# An antibody Fv against a cupin mannose-6-phosphate isomerase

The starting design is an antibody Fv modelled against the strands and loops of a cupin-superfamily mannose-6-phosphate isomerase from Bacillota.

Target: MKINNIFDITGTKFPAGRLTRVMVGPGAPIEAEGFVMGYVTIFPQGSVPLHLHHQEEVYVILRGNGKIHVNDETADIKAGDYIYIDSDSTHLLENTSNEDMIMLFCYSPKGIVEHWQEELEGK

Starting design: VH: EVQLVQSGAEVKKPGASVKVSCKASGYALNSLLIHWVRQAPGQGLEWIGGIRFLFGTKFYRRKFQGRVTMTADTSTSTVYMELSSLRSEDTAVYYCARENGYLGHKFDYWGQGTLVTVSS VL: DVQVTQSPSSLSASVGDRVTITCRSSQSIKDSEGFEFLSWYLHKPGKAPQLLIYEVSNRASGVPDRFSGSGSGTDFTLTISSLQPEDFATYYCQQMYEGVITFGQGTKVEIK

A model of the two together, with the target as the first chain:
């Protein structure tokens, strides 16, 4: 059994207006064989910019409200909503409010998604 | 090269509307946020709001809610700001500006400005 | 909305002088993660504003070392260590808190 606390993780600040804390995954405080999991604070006007990857993914909205865009579909989302995103689907999550949005993500299989590095480089 | 190019000066009467364009070039558009800031004669800078280029999500300052409309045209890489029910107090230079890089809601690239004059 | 107030409104200085401009917010601008989104701009008549400093103390690309920013909470400072001829302009601080952006009223730096 391994126990850690989300708030002991410094996290990565992304140009698109979020702080991502990877809790489980390669190089994270806890490493799992099959999946990656993280805790994301999305600031007012912040986002997870449009991208895709082969991993299937779930977002769970713990706090706040905003919009989710998956392929050609758009929906308003709020605390308590969870969103399944199929493999190779384009997706973007935005905070449309003046308060923080809190989101958990889990994707499988494990790995580092290349869009994070591109985003940090200003691509 | 990153550029924001705005439409030309406008002269309007009170009660009319004005629509200012801002064409973006040299950017990756997926994360582009364009803000509008104005400066009235003898005054400082005033933020009006912003728009996310992709999908057109808008963030209006409450003062302008109901009078401002921002739109984006992805095919021409152009953002528009329309201000309605114009008053003499709306005479200003209107700038579009890009939010850059790290979190901070900072504006690193600005358009050249568009003078809007409201007079009878 | 959080308001920011600059001091002084104007000042006269000579080339080579050290110049200090302050920006005070009506409340703390630290967000839930401890970030402070405070920026400084230089603005000359007929030109677009130019970003100098972001997140309190980070110099924007291409901005000379003579420009520095500091502060925390409600009190922030822009310092020009040795004023140059091109630095005579109006300076603005800008904050963002809870999705709202406001600018200070400006500080005009004039040649003595």
């Amino acid at each position: 059994m391994k126990i850690n606390n989300i708030f002991d993780i410094t996290g990565t600040k992304f140009p698109a207006g979020r702080l991502t804390r990877v809790m489980v995954g390669p190089g994270a405080p806890i490493e799992a064989e099959g999946f990656v999991m993280g805790y994301v604070t999305i600031f007012p006007q912040g986002s997870v910019p449009l991208h895709l990857h082969h991993q299937e993914e779930v977002y769970v909205i713990l706090r706040g409200n905003g919009k989710i865009h998956v392929n050609d579909e758009t929906a308003d989302i709020k605390a308590g909503d969870y969103i399944y995103i199929d493999s190779d689907s384009t997706h973007l999550l935005e905070n449309t409010s003046n308060e923080d949005m809190i989101m958990l993500f889990c994707y499988s299989p494990k790995g580092i998604v290349e869009h994070w590095q591109e985003e940090l480089e200003g691509k | 090269e990153v550029q924001l190019v705005q439409s030309g000066a406008e002269v309007k009467k009170p009660g009319a509307s004005v629509k200012v364009s801002c064409k973006a070039s040299g950017y990756a558009l997926n994360s582009l946020l364009i803000h509008w800031v104005r400066q009235a004669p003898g005054q400082g800078l005033e933020w009006i709001g912003g728009i996310r280029f992709l999908f057109g999500t808008k963030f209006y300052r409450r003062k302008f809610q109901g009078r401002v409309t921002m739109t984006a045209d992805t095919s021409t890489s152009t953002v528009y700001m329309e201000l309605s029910s114009l008053r003499s107090e709306d005479t200003a230079v209107y700038y579009c500006a890009r939010e850059n890089g790290y979190l901070g809601h900072k504006f690193d690239y600005w358009g050249q400005g568009t003078l809007v004059t409201v007079s009878s | 909305d959080v308001q920011v107030t600059q001091s002084p409104s104007s000042l006269s200085a000579s080339v080579g002088d050290r110049v200090t401009i302050t920006c005070r917010s009506s409340q703390s601008i630290k967000d839930s993660e401890g970030f402070e989104f405070l920026s400084w701009y230089l603005h000359k008549p007929g030109k677009a504003p130019q970003l100098l400093i972001y997140e309190v103390s980070n110099r924007a690309s291409g901005v000379p070392d003579r420009f520095s920013g500091s502060g925390s909470g409600t009190d922030f400072t822009l310092t020009i260590s040795s004023l140059q001829p091109e630095d005579f302009a109006t300076y603005y601080c800008q904050q963002m808190y809870e999705g709202v952006i406001t600018f200070g009223q400006g500080t005009k730096v004039e040649i003595k």

All structures and outcomes here are computed rather than measured, and real binding may differ. Binder residues carry H: (heavy) or L: (light) and are numbered sequentially along each chain; target residues have no prefix.

CDR-H2 pairs H:Arg52 with Glu94 and rests hydrophobic side chains against Leu50, His69 and Leu92. CDR-H3 reaches Lys13, Gly17 and Phe43. The light chain also covers Phe43 and forms salt bridges from L:Glu33 to Arg21 and from L:Glu55 to Lys13. Each step alters the parent, meaning the best design so far.

## CDR-H2 and the heavy-chain edge

Problem: Is predicted binding lower or higher after H:L54F/H:F55R?

Solution: Lower, so the parent stays. Originally H:Leu54 lies against Leu50, and H:Phe55 against His69 and Leu92. Arginine may suit this largely nonpolar patch poorly, but the variant cannot be placed reliably, so its contacts are unknown.

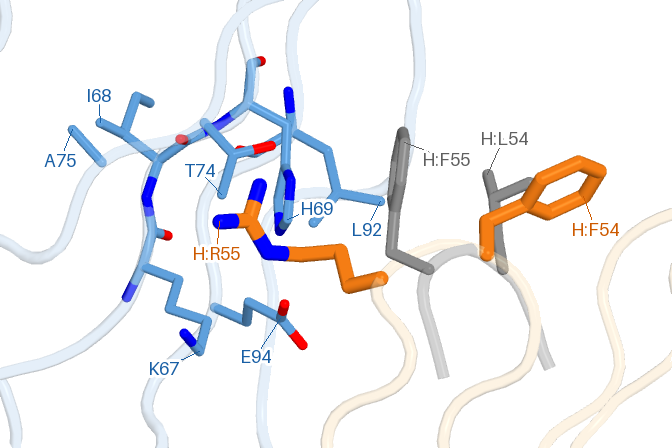
H:L54F/H:F55R overlaid on the parent's pose near His69, Leu92 and Glu94, with old side chains gray, new ones orange and target residues blue. These views use one predicted model apiece and draw its polar contacts as dashes; the discussion ignores those that don't recur across predictions.

Problem: Is the H:A28N/H:F55Y variant expected to bind less or more avidly than the parent?

Solution: More avidly, and both substitutions carry forward. H:Ala28 has no stable contact, whereas asparagine touches Lys123 and hydrogen-bonds to its backbone. H:Tyr55 preserves the ring's packing with His69 and Leu92. The added bond may help, though neither substitution is tested alone.

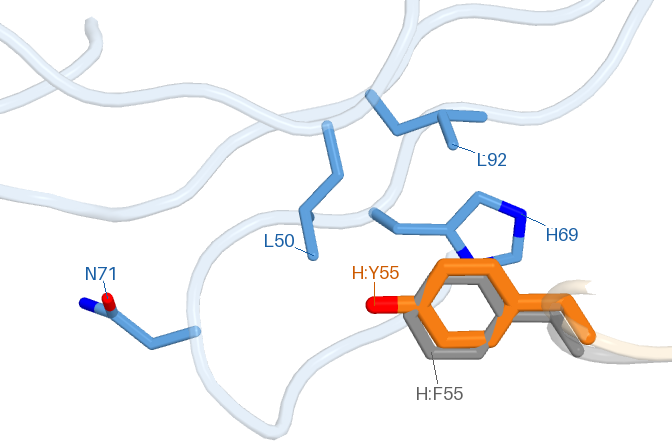
H:F55Y beside Leu50, His69 and Leu92.

## Charges around the interface

Problem: Does modelled binding go down after L:D31N?

Solution: No, it rises sharply, and this becomes the parent. L:Asp31 only grazes Phe43, while asparagine settles against it. H:Leu103 shifts from Lys13 to Gly17 and Gln45, and H:Asn28 releases Lys123. Removing a negative charge near an aromatic ring and the acidic Asp100 plausibly explains the gain.

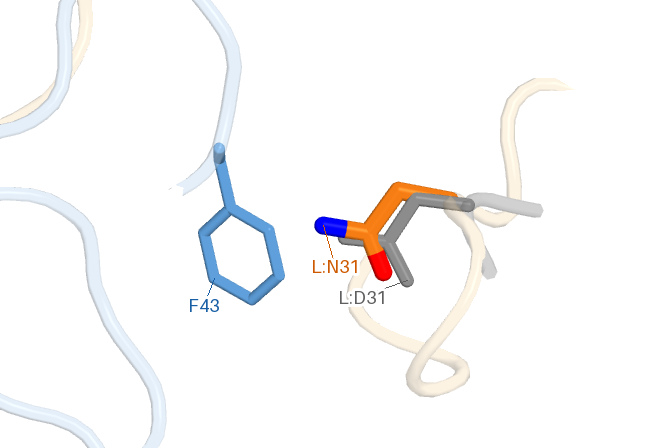
L:D31N beside Phe43.

Problem: Is H:N28D/L:E55G predicted to make the binder stickier?

Solution: No, less sticky, and the pair is dropped. Neither residue at H:28 holds the target steadily. Glycine at L:55 removes the salt bridge to Lys13, the likelier cost, while H:Leu103 moves back from Gly17 and Gln45 to that lysine.

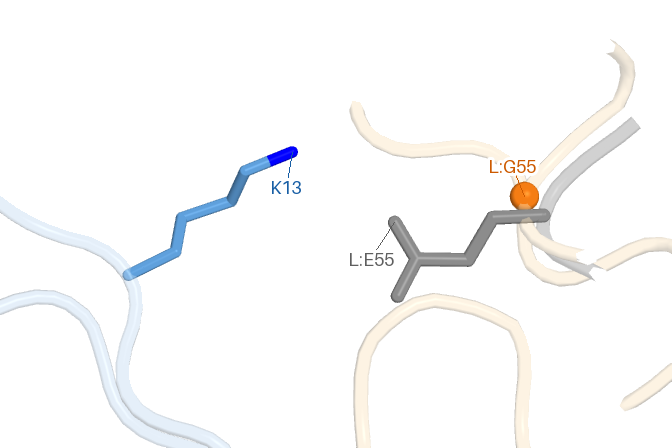
L:E55G beside Lys13.

Problem: What does H:Y55K/L:E98Q do to computed affinity?

Solution: It reduces it, so the parent stands. H:Lys55 reaches His69 but lacks tyrosine's contact with Leu92, and L:98 remains marginal. H:Asn30 gains a hydrogen bond to the Leu50 backbone, while H:Tyr102 loses one to Pro15. A flexible, charged chain probably replaces the broad ring poorly.

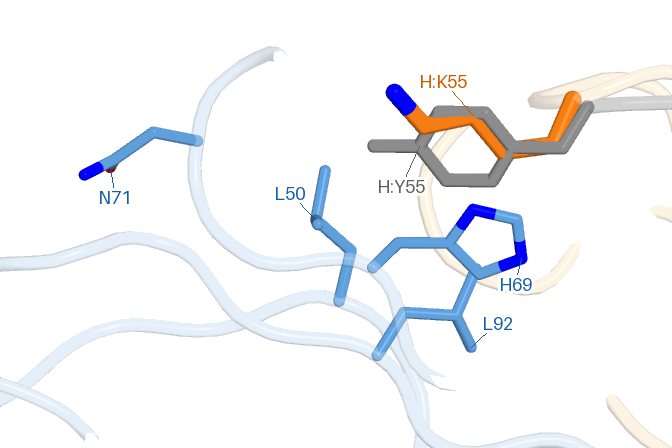
H:Y55K near His69 and Leu92.

## CDR-H3 at Ala16 and Gln45

Problem: Is complex formation favored or disfavored by H:E99L/H:G101L in the prediction?

Solution: Favored, and both leucines are kept. H:Leu99 brushes Gln45, where glutamate has no steady partner. H:Leu101 trades glycine's backbone bond with Ala16 for packing against Ala16, Gly17 and Gln45. Hydrogen bonds appear from H:His35 to Gln45, H:Arg52 to Gly46 and H:Asn30 to Leu50, although H:Tyr102 and H:Leu103 give up some contacts. The pair seems to fill this region better.

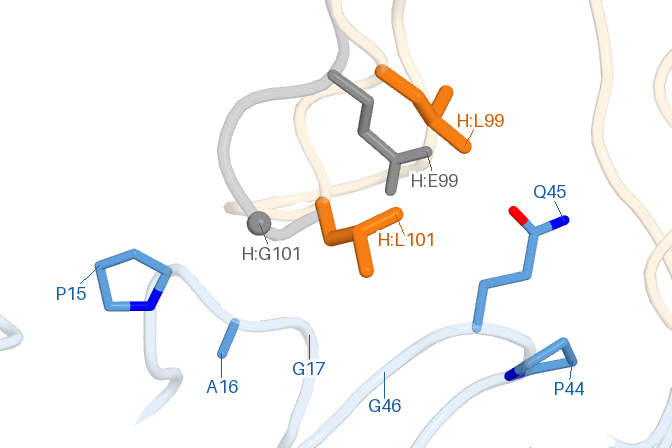
H:E99L/H:G101L near Ala16, Gly17 and Gln45, with the earlier binder overlaid on the variant's pose.

## The flanks at Arg21 and Leu92

Problem: Does L:E33Q leave predicted binding lower or higher?

Solution: Lower, so glutamate stays. Glutamine still lies against Leu19, Thr41 and Phe43, but the Arg21 salt bridge becomes a hydrogen bond and the bond to Thr41 disappears. Since the shape barely changes, the charged carboxylate appears to be what matters.

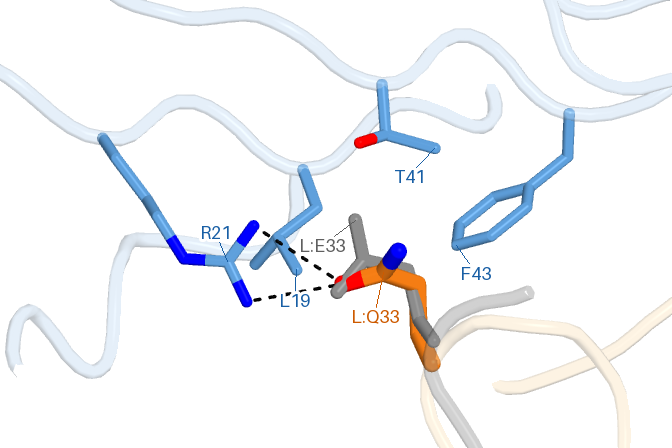
L:E33Q among Leu19, Arg21, Thr41 and Phe43.

Problem: Does the modelled H:N30L/L:F35L variant bind less or more avidly?

Solution: About equally, and the parent remains. H:Leu30 loses asparagine's backbone bond to Leu50 and only skims that residue. L:Leu35 keeps Lys13 and Phe43 but, unlike phenylalanine, misses Leu19. These lost contacts seem dispensable.

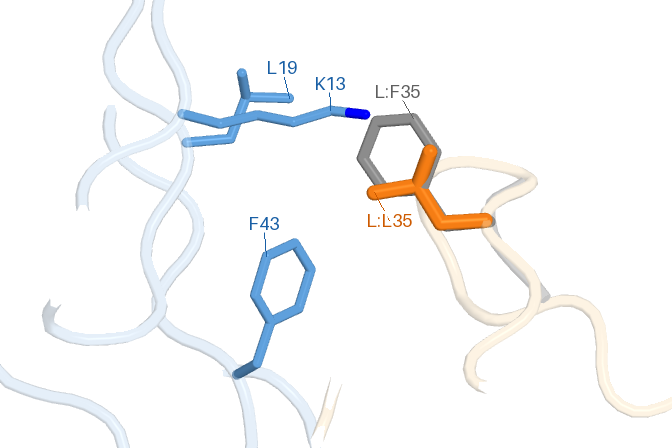
L:F35L near Lys13, Leu19 and Phe43.

Problem: Does expected binding fall after H:Y55F/L:L38F?

Solution: No, it stays about level, and neither is adopted. Both rings at H:55 meet His69 and Leu92, suggesting that the hydroxyl adds little. L:38 has no lasting target contact in either form.

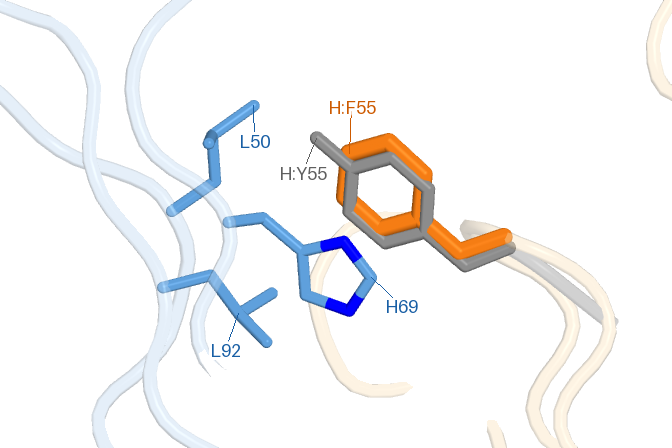
H:Y55F beside Leu50, His69 and Leu92.

## Around Phe43 and Pro44

Problem: Does H:H105F/L:N31R make the modelled binder stickier?

Solution: No, less sticky, so the parent is retained. H:Phe105 exchanges histidine's hydrogen bond to the Pro44 backbone for packing with Phe43 and Pro44. L:Arg31 turns light contacts into packing with Phe43 and a salt bridge to Asp100. However, L:Ser32 loses its Asp100 bond, and L:Glu33 leaves Arg21 and Leu19 and sits near the like-charged Asp100. The new bridge may cost more than it brings.

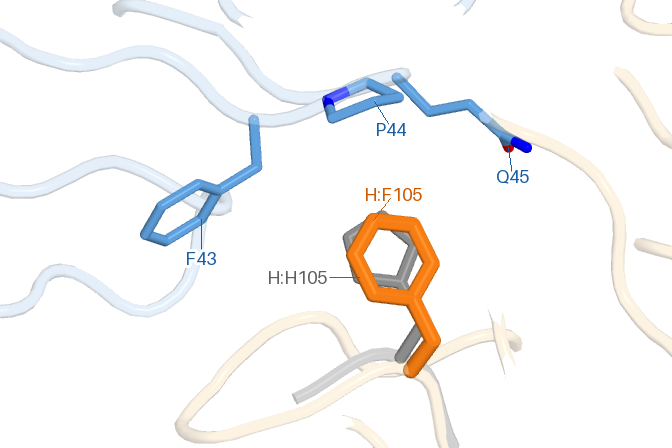
H:H105F near Phe43, Pro44 and Gln45.

Problem: What does H:H105F alone do to predicted affinity?

Solution: It leaves it essentially unchanged, and histidine stays. The same exchange of a hydrogen bond for packing occurs, apparently an even trade. This points to L:Arg31 as the source of the previous step's loss.

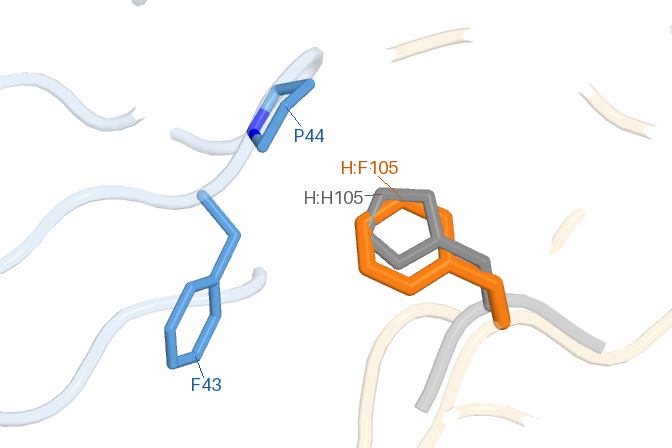
H:H105F beside Phe43 and Pro44.

## CDR-H1 at Pro49

Problem: Is H:S31I/H:K106V computed to favor or disfavor the complex?

Solution: It favors it, and both join the parent. H:Ser31 scarcely reaches Pro49, whereas the larger, nonpolar isoleucine spans Pro49 and Ala16. H:Tyr102 gains a backbone bond to Lys13, while some packing at Leu50, Lys13 and Leu19 is lost. Isoleucine offers the visible explanation, but H:106, without steady contact before or after, could act indirectly.

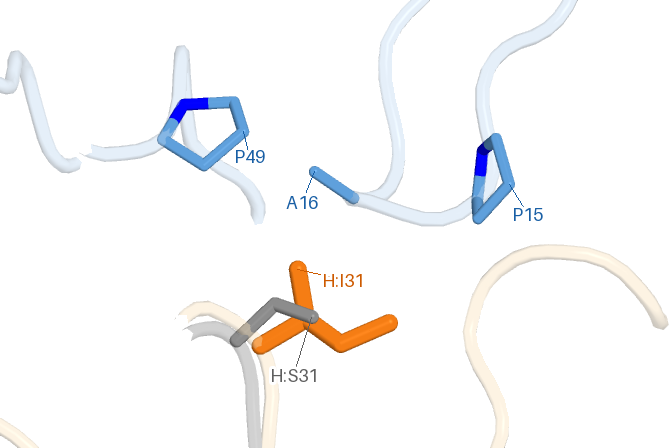
H:S31I near Pro15, Ala16 and Pro49.

## Around Arg21, Glu94 and Lys13

Problem: Is binding predicted to be lower or higher with H:F59N/L:E33W?

Solution: Much lower, and the pair is discarded. L:Trp33 keeps Thr41 and Phe43 close and bonds to Asp100, but forfeits the Arg21 bridge, the Thr41 hydrogen bond and Leu19. H:Asn59 bonds to Gln45 but lacks phenylalanine's contact with Thr96. Neighboring contacts also rearrange. Given L:E33Q, the missing carboxylate probably contributes.

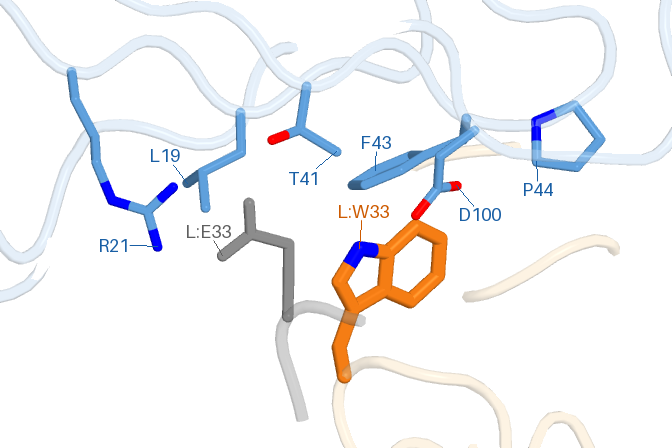
L:E33W among Arg21, Thr41, Phe43 and Asp100.

Problem: Does computed binding drop after H:R52E/H:Y102L?

Solution: Yes, it drops, and the parent holds. H:Arg52 bridges to Glu94 and bonds to the Gln45 and Gly46 backbones; glutamate loses all this and faces Glu94 with a like charge. Nearby CDR-H2 packing loosens too. H:Leu102 keeps tyrosine's contacts with Lys13 and Pro15 but misses Phe14.

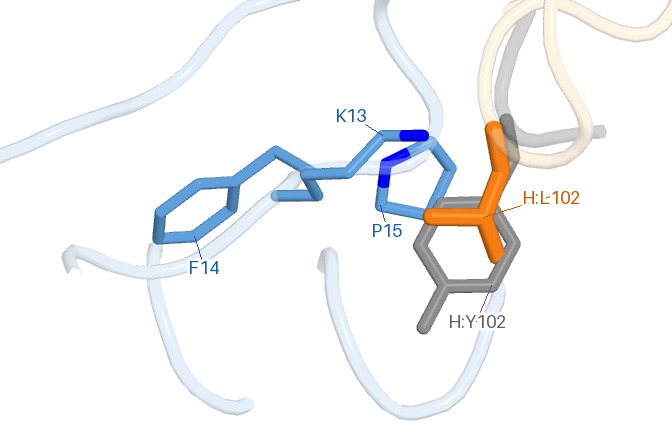
H:Y102L, from the paired variant, near Lys13, Phe14 and Pro15.

Problem: Is H:Y102L alone expected to make the binder stickier?

Solution: No, about equally sticky, so tyrosine remains. Leucine likewise lies along Lys13, Phe14 and Pro15 and keeps the backbone bond to Lys13. The charge reversal at H:52 therefore probably accounts for the preceding loss.

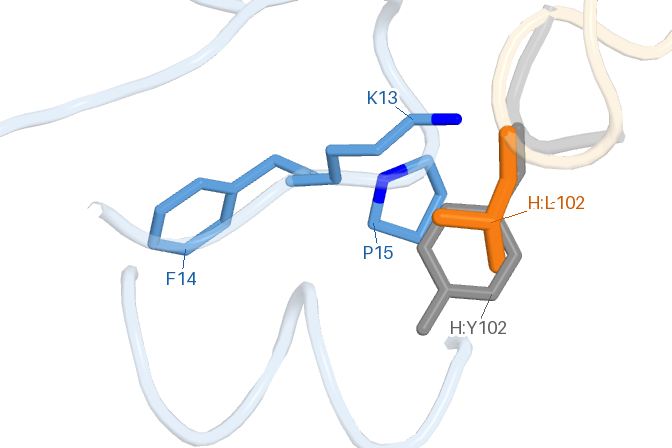
H:Y102L beside Lys13, Phe14 and Pro15.

## The whole interface

The best design carries H:A28N/H:S31I/H:F55Y/H:E99L/H:G101L/H:K106V/L:D31N. It is predicted to bind far better than the start, with a confidently modelled interface.

Final design: VH: EVQLVQSGAEVKKPGASVKVSCKASGYNLNILLIHWVRQAPGQGLEWIGGIRFLYGTKFYRRKFQGRVTMTADTSTSTVYMELSSLRSEDTAVYYCARLNLYLGHVFDYWGQGTLVTVSS VL: DVQVTQSPSSLSASVGDRVTITCRSSQSIKNSEGFEFLSWYLHKPGKAPQLLIYEVSNRASGVPDRFSGSGSGTDFTLTISSLQPEDFATYYCQQMYEGVITFGQGTKVEIK

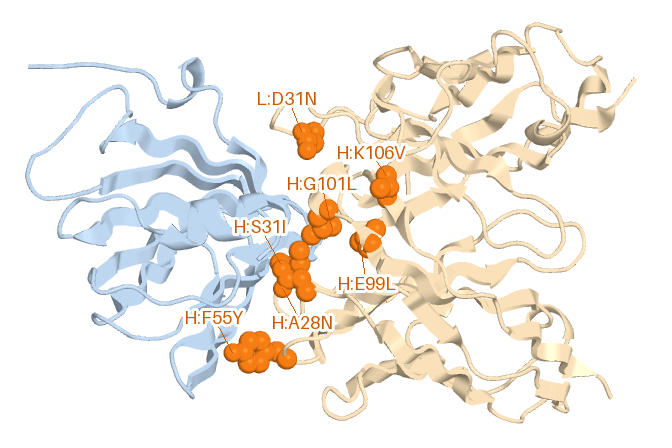
The final complex, with the target pale blue, the binder pale orange and side chains that differ from the start as orange spheres.

The predictions favor three complementary charge pairs: L:Glu33 with Arg21, H:Arg52 with Glu94 and, on less direct evidence, L:Glu55 with Lys13. Beside Phe43, they prefer neutral asparagine at L:31 to aspartate or arginine.

They also favor an aromatic ring at H:55 over His69 and Leu92, and aliphatic bulk at H:31 and H:101 around Ala16, though these preferences come from paired substitutions. H:102 tolerates leucine, and H:105 phenylalanine. The changes to avoid are neutralizing or reversing the paired charges, putting a positive side chain at H:55, and adding a contact that displaces an existing salt bridge.